Nanobody design against a DUF47 family protein

The target is a DUF47 family protein from Ignisphaera aggregans, or possibly one domain of it. The site is a mostly helical surface that includes a short loop.

Target sequence: MFKDFLLKLRGKKGVQGTVDRETMYALYNLLIDVRFDLVEAFYNIARRRLRELYDLYSMTMLKFDKLLQALRRLLDKPIEYGLKRLTDDEVDKFIYILPLELSMTMRSLIQNSKMLKEFSQSTPQHYLKSIINIIDDCIEDVAKYADRILDTYQ

Starting nanobody (VHH): EVQLQASGGGFVQPGGSLRLSCAASGSTFNIDYIGWFRQAPGKEREFVSAIRTGGDGESYYADSVKGRFTISRDNSKNTVYLQMNSLRAEDTATYYCAPPASRGYYSYRDYWGQGTQVTVSS

Backbone model:
Amino acid sequence: MFKDFLLKLRGKKGVQGTVDRETMYALYNLLIDVRFDLVEAFYNIARRRLRELYDLYSMTMLKFDKLLQALRRLLDKPIEYGLKRLTDDEVDKFIYILPLELSMTMRSLIQNSKMLKEFSQSTPQHYLKSIINIIDDCIEDVAKYADRILDTYQ
Amino acid sequence: EVQLQASGGGFVQPGGSLRLSCAASGSTFNIDYIGWFRQAPGKEREFVSAIRTGGDGESYYADSVKGRFTISRDNSKNTVYLQMNSLRAEDTATYYCAPPASRGYYSYRDYWGQGTQVTVSS
Repeated sequence: MFKDFLLKLRGKKGVQGTVDRETMYALYNLLIDVRFDLVEAFYNIARRRLRELYDLYSMTMLKFDKLLQALRRLLDKPIEYGLKRLTDDEVDKFIYILPLELSMTMRSLIQNSKMLKEFSQSTPQHYLKSIINIIDDCIEDVAKYADRILDTYQ
Repeated sequence: EVQLQASGGGFVQPGGSLRLSCAASGSTFNIDYIGWFRQAPGKEREFVSAIRTGGDGESYYADSVKGRFTISRDNSKNTVYLQMNSLRAEDTATYYCAPPASRGYYSYRDYWGQGTQVTVSS
């Protein structure tokens, strides 16, 4: 399905499917890196037995993993699980590739995932819930912008 | 974009007092809380106190500092304060202020900043 859509975009005049693929590749790698922080935060919240927060965050994680799975299928890339964190320079390179709106949203997602990881060890639930809600909104926007980019070339 | 700068650290004897400041530049419009965190050498960073930026200014404290520390804000100066009284050797740490979350821009590599050193020693 995503392969067929991507091949369709390659055939159009104007912006090439290679540009779209490069953007989706950059996004995918950034999301893989973000996932390390999100998973560590999830573990910390579970350890603190913050049940209501854990239930809320589980829904956000499911949404994130669905987005990641869709991108993996689109790119048809086998990536070995858990083997790669990005360096700061690699993150900067991938961020530079993204269109402005997606770049800004990804910077917010990266920052808030790091903050959630750091704060999840000792911070009150209301503080963490605020961060989780912003992360959830960022995930929704990333999915929206990715869909818009893919749809623009039909 | 919001940038937060912590200051006011120093050397103090046990039982003494210090007031830390967290000055914000830029809009705090999208920030629900501003929090204080601290890190002692060889230890993980821990929560100290937080204050809600809007509404009634609801405040939170770690159990280890309740009754000794008071967080407050001055919206006219765009600054949050941490008044630390009855200081103990265990309060020795680098203190950081940080927002909880923001849709604005922060440097994702250096969102903690330098912090301000508090040393409690006789």

Numbering runs sequentially along each chain and follows no antibody scheme. At the outset, the binder's framework covers target Phe119, Tyr127 and the loop from Ser122 to Pro124. CDR1 and CDR2 also meet Tyr127, while CDR3 spreads over target Gln111, Met115 and Ile131 and reaches the acidic Asp92 and Asp141.

All structures and outcomes here are model predictions, untested by experiment. Each candidate is made from and compared with the template, the best design so far.

Problem: What does A101V do in CDR3?

Solution: The change is predicted to be beneficial and enters the template. Alanine lies against target Ile131 and Ile134, whereas valine meets Tyr127, Ser130 and Ile131. The branched side chain may fill this patch better, although binder Pro100 loses its contact with Tyr127.

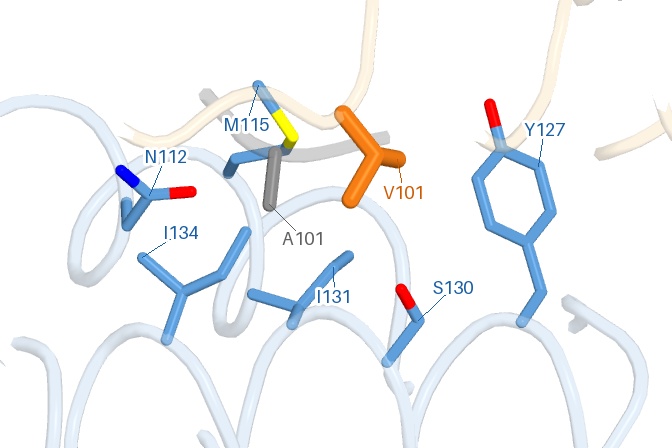
A101V, with the old side chain gray, the new one orange and target residues, including Tyr127, Ser130 and Ile131, blue. Here and below, any dashes link polar atoms that lie close in one sampled model; some don't hold up in repeat predictions, and the text doesn't count them.

Problem: How does the neighboring CDR3 change P100L fare?

Solution: It ranks far worse. Proline only grazes target Met115, yet the leucine candidate cannot be placed reliably on the target. Proline's ring may help shape the loop in this template.

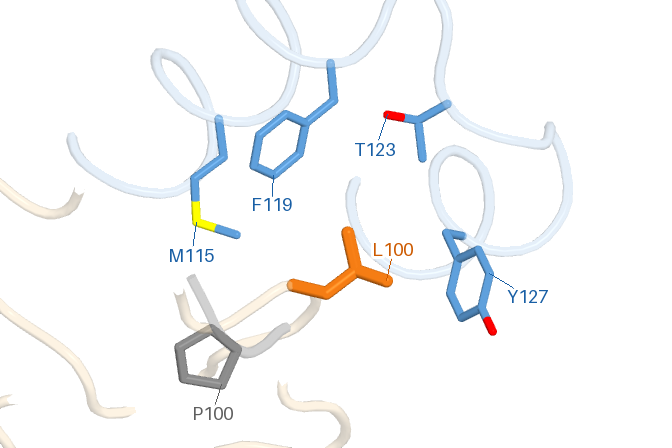
P100L near target Met115, Phe119 and Tyr127.

Problem: What is the effect of A98F, at the base of CDR3?

Solution: The predicted effect is negative. Alanine brushes target Phe119 and Tyr127, while phenylalanine settles against Met115. Binder Arg103 also loses a backbone hydrogen bond to target Ser108, suggesting that the bulky ring displaces the loop.

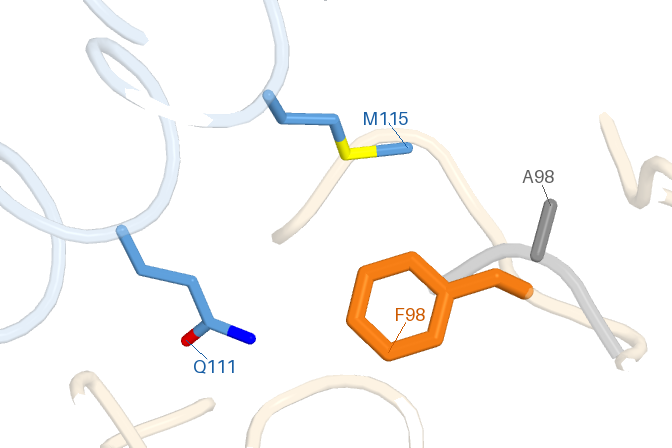
A98F near target Gln111 and Met115, with the old binder overlaid on the new pose.

Problem: How does G54K/R103N, in CDR2 and CDR3, compare?

Solution: It underperforms in silico. Neither residue at binder position 54 makes a lasting contact. Asn103 hydrogen-bonds to target Ser108 and touches Ile134, but lacks arginine's contact with Cys138 and salt bridge to Asp141. Losing the charge pair is a plausible cause, though the changes are not tried separately.

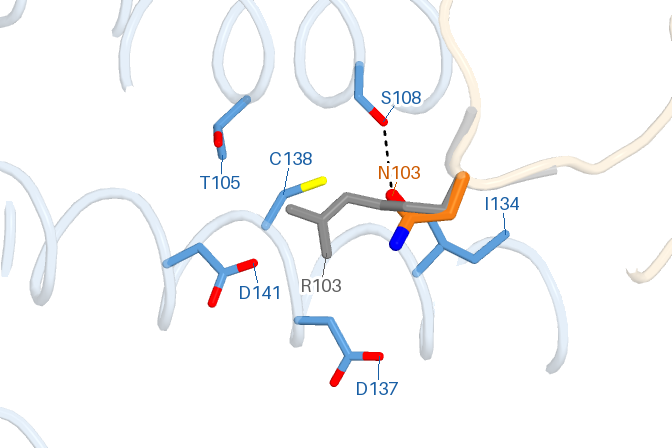
R103N near target Ser108, Ile134, Cys138 and Asp141.

Problem: What follows from Y111I, at the end of CDR3?

Solution: This candidate is expected to be a stronger binder and becomes the template. Both side chains rest against target Lys114 and Met115, and only tyrosine hydrogen-bonds to the Lys114 backbone. A compact aliphatic group may fit beside the methionine well enough to outweigh that bond.

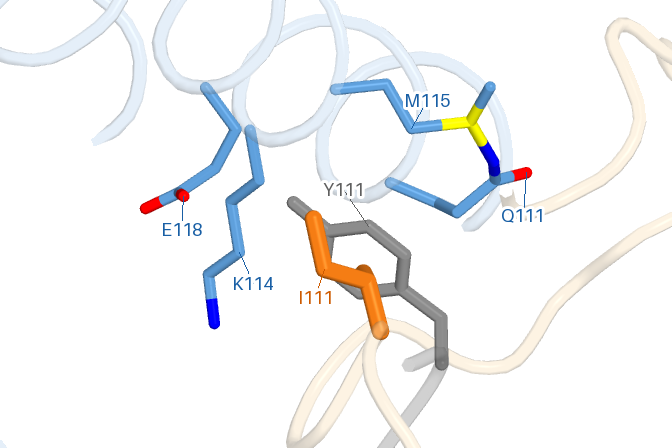
Y111I beside target Lys114, Met115 and Glu118.

Problem: Where does Y33I/I111E, in CDR1 and CDR3, rank?

Solution: It ranks far worse, with no dependable binding arrangement. The binder gives up a ring lying against target His126, Tyr127 and Ser130, and puts a charge where isoleucine meets Lys114 and Met115. Lost packing or repulsion from nearby target Glu118 could contribute.

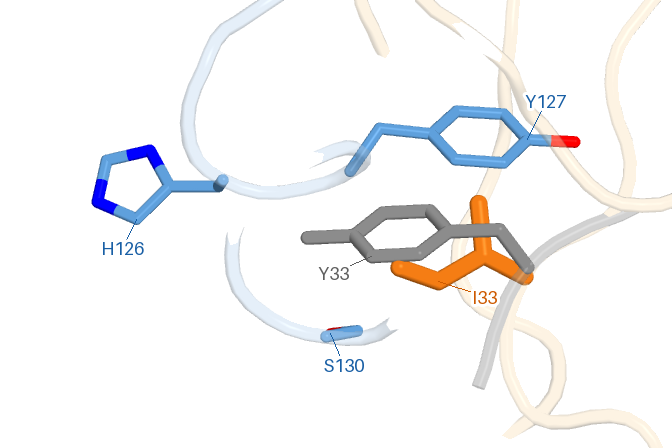
Y33I overlaid on the earlier pose, near target His126, Tyr127 and Ser130.

Problem: What happens with Y105F in CDR3?

Solution: The predicted effect is strongly negative. Tyrosine leans on target Gln111, which phenylalanine hardly reaches. Elsewhere, backbone hydrogen bonds to target Ser122 and Ser108 disappear, and binder Pro99 leaves target Phe119. The hydroxyl may help position the loop, but the local contacts do not explain so large an effect.

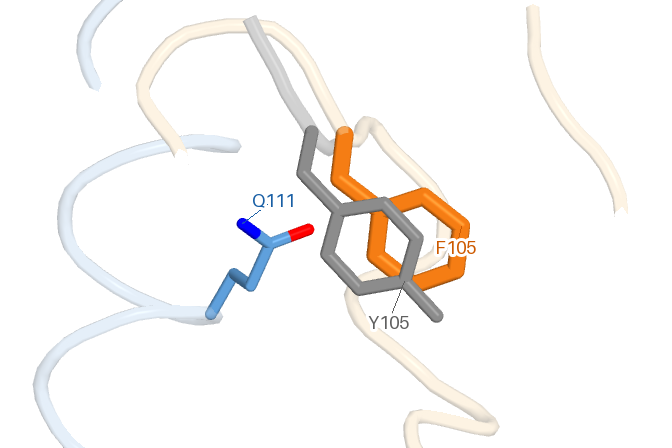
Y105F beside target Gln111.

Problem: How does the CDR3 change R103F perform?

Solution: It underperforms badly in silico, and its placement is uncertain. Arginine provides a salt bridge to target Asp141 and a backbone hydrogen bond to Ser108. Phenylalanine, like asparagine earlier, is uncharged, which supports a role for the charge pair in these templates.

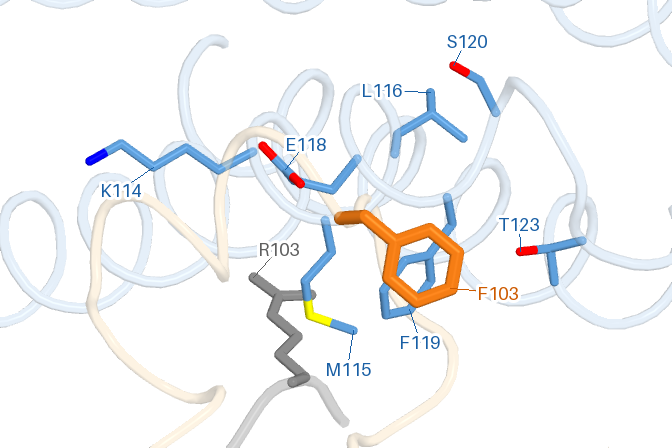
R103F overlaid on the earlier pose, with target Met115, Glu118 and Phe119.

Problem: What does P100L/S102N do in CDR3?

Solution: The pair ranks better, and both changes are carried forward. Proline only skims target Gln111 and Met115, while Leu100 nestles against the rings of Phe119 and Tyr127. Asn102 keeps serine's faint contacts and adds one with target Met115. Binder Tyr60 gains contact with target Tyr127 and binder Ala98 with Phe119, and the binder's Gly104 backbone bonds to target Gln111. In exchange, binder Asp32, Pro99 and Val101 lose their links to target Ser130, Phe119 and Ile131, respectively.

Better burial of the aromatic patch may explain the gain. However, P100L alone ranks far worse in an earlier template, so leucine seems to depend on Asn102, the since-acquired Ile111, or both.

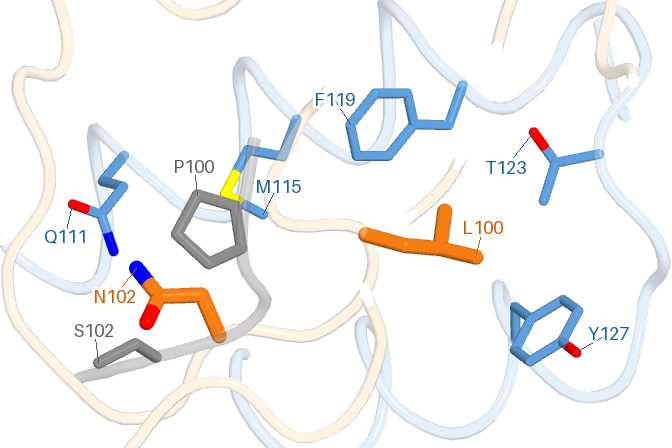
P100L/S102N near target Gln111, Phe119 and Tyr127, with the old binder overlaid on the new pose.

Problem: What is expected of L100A/Y105A, both in CDR3?

Solution: It is expected to be a much weaker binder. Ala100 touches target Tyr127 and forms a backbone hydrogen bond to it, but misses Phe119. Ala105 trades a faint contact with target Gln111 for packing against Met104. Binder Ala98 and Phe47 also let go of target Phe119 and Ser122, respectively. Poorer cover of Phe119 may matter, but either change could be responsible.

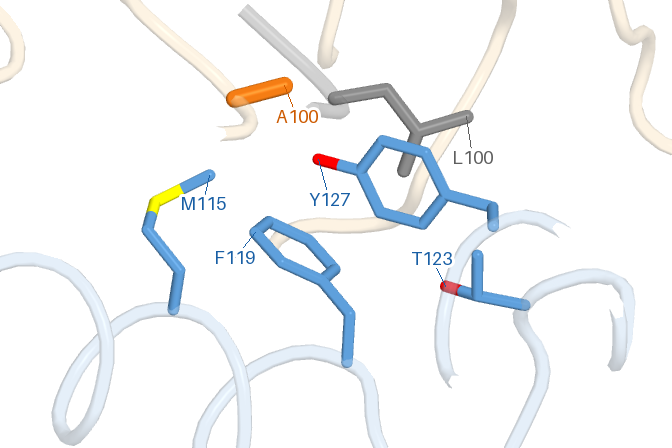
L100A near target Met115, Phe119 and Tyr127.

Problem: How does R109A in CDR3 affect the design?

Solution: It is predicted to be highly deleterious. Arginine lies along target Asp88 and forms a salt bridge with Asp92. Alanine holds no steady contact and the binder shifts, suggesting that this acidic patch anchors it.

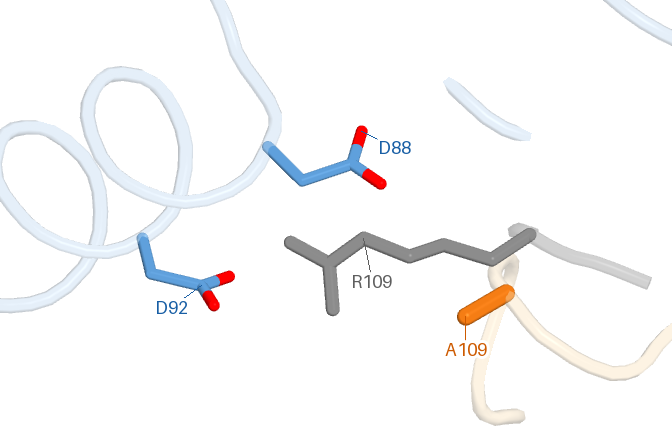
R109A beside target Asp88 and Asp92.

Problem: What comes of Y33G in CDR1?

Solution: The candidate ranks far worse. Binder Tyr33 rests against target Tyr127, and with glycine no convincing complex emerges. Removing the ring probably costs packing and may also loosen CDR1.

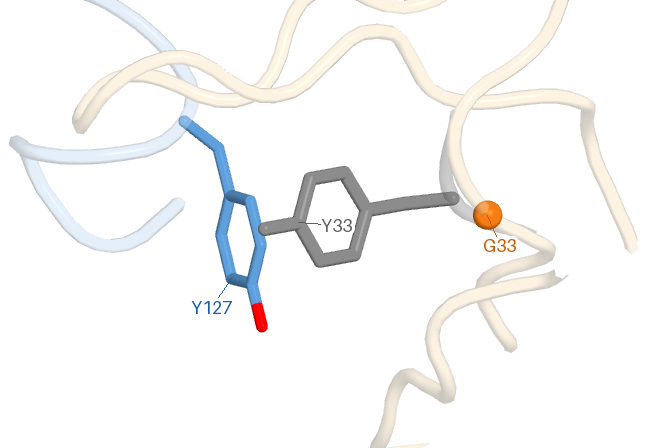
Y33G overlaid on the earlier pose, beside target Tyr127.

Problem: How does Y33F/I111Y, in CDR1 and CDR3, fare?

Solution: It underperforms by a wide margin in silico. Phe33 preserves the contact with target Tyr127. Ile111 meets target Met115, Glu118 and Phe119, but tyrosine drops Glu118, which also loses its hydrogen bond from binder Trp112. Binder Tyr60 and Ala98 part from target Pro124 and Phe119, respectively. The earlier preference for isoleucine points to position 111, without clearing Y33F.

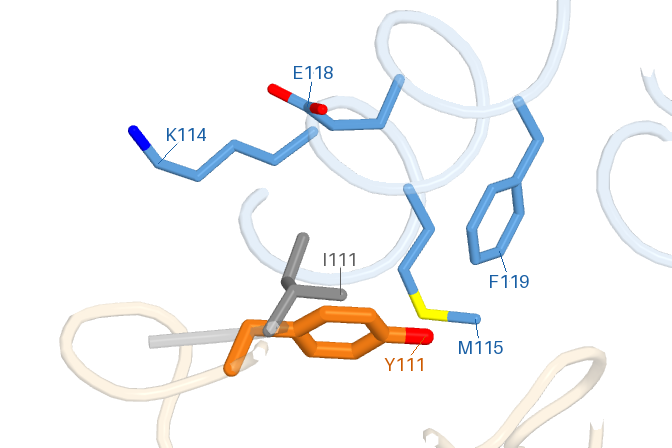
I111Y near target Met115, Glu118 and Phe119.

Problem: What is the effect of P99M/G104L in CDR3?

Solution: The predicted effect is sharply negative, and the binder finds no well-defined position. Pro99 only brushes target Met115 and Phe119, while the Gly104 backbone hydrogen-bonds to target Gln111. Proline restricts a backbone and glycine permits unusual turns, so either change might distort the loop.

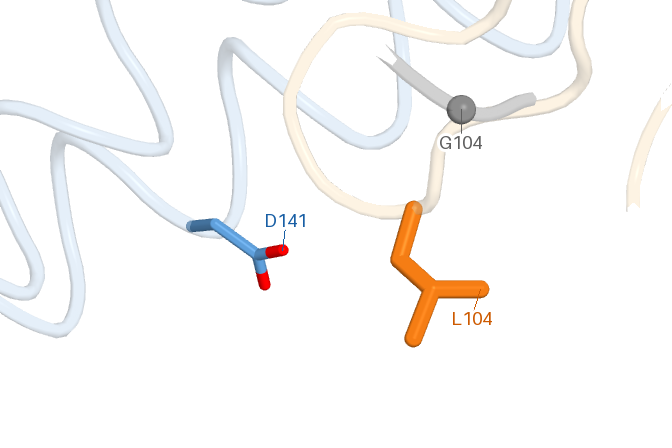
G104L overlaid on the earlier pose, with target Asp141.

Problem: Where does the CDR3 pair V101P/Y106W rank?

Solution: It ranks far worse and yields no trustworthy pose. In the template, Val101 sits against target Tyr127 and Ser130, and the Tyr106 backbone bonds to target Gln111. Proline could strain the loop or tryptophan could crowd it; their effects cannot be separated.

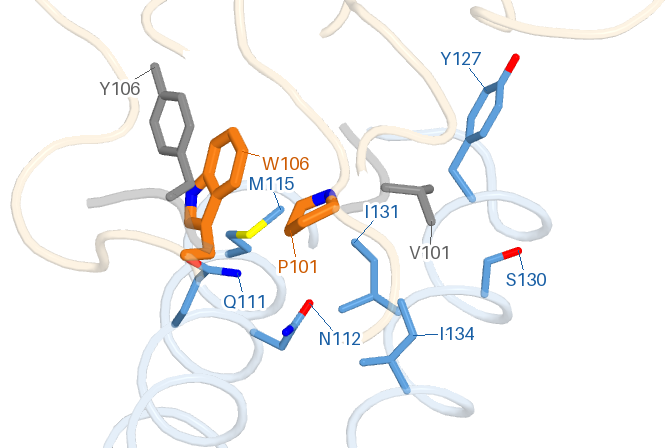
V101P/Y106W overlaid on the earlier pose, near target Gln111, Tyr127 and Ser130.

Problem: What does L100K do in CDR3?

Solution: This candidate is expected to be a far weaker binder, and its docking is unresolved. Leucine lies against target Phe119 and Tyr127, where burying lysine's charge would probably be costly.

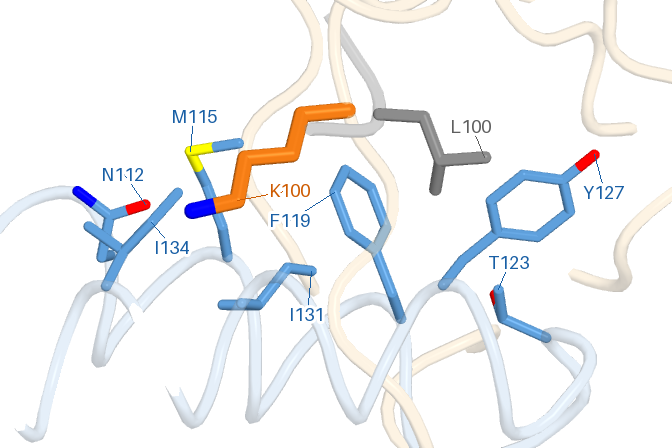
L100K overlaid on the earlier pose, near target Met115, Phe119 and Tyr127.

Problem: How does G104A/I111Y, both in CDR3, compare?

Solution: The pair is predicted to be strongly deleterious. Ala104 loses glycine's backbone hydrogen bond to target Gln111, although binder Tyr106 gains packing there. Tyr111 retains target Met115 but gives up Glu118 and Phe119. Either loss could account for the result.

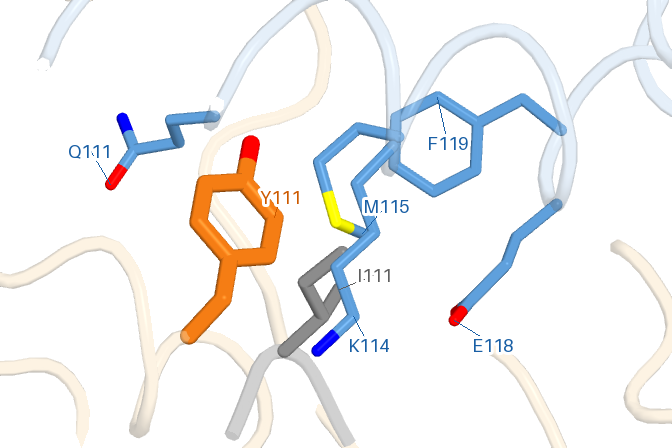
I111Y with target Lys114, Met115, Glu118 and Phe119.

The best design overall carries P100L/A101V/S102N/Y111I. It ranks far better than the start, and its interface is predicted with confidence.

Final sequence: EVQLQASGGGFVQPGGSLRLSCAASGSTFNIDYIGWFRQAPGKEREFVSAIRTGGDGESYYADSVKGRFTISRDNSKNTVYLQMNSLRAEDTATYYCAPLVNRGYYSYRDIWGQGTQVTVSS

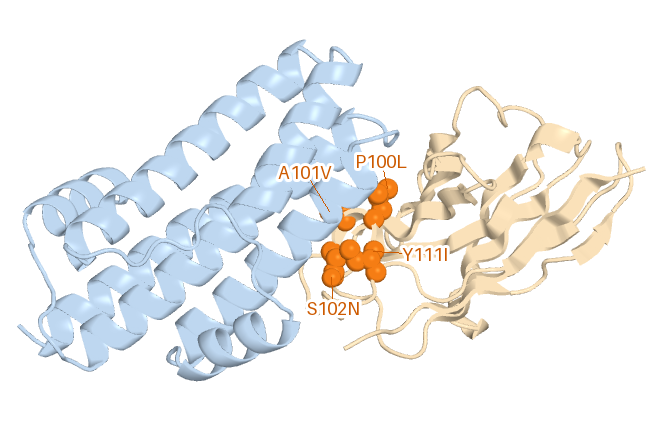
The final complex, with the target pale blue, the binder pale orange and side chains that differ from the start as orange spheres.

The predictions favor a binder that covers target Met115, Phe119 and Tyr127 with medium-sized aliphatic side chains: Val101, Ile111 and Leu100, the last favored only alongside Asn102 and Ile111. Around them lie the binder's small Ala98 and its aromatic Tyr33, Phe37, Phe47, Tyr60 and Trp112. Polar contacts complete the modelled interface: binder Arg109 and Tyr108 engage target Asp92, binder Arg45 and Trp112 engage target Glu118, and the backbones of binder Gly104 and Tyr106 bond to target Gln111.

The predictions also favor keeping binder Arg103 and Tyr105, although neither is a main contact in the final complex. They argue against lysine at binder position 100, large rings at 98 or 111, and removing the ring at 33 or the charge at 109. Replacing Pro99 or Gly104, or placing a charge at 111, also looks unfavorable, though that evidence comes only from paired changes.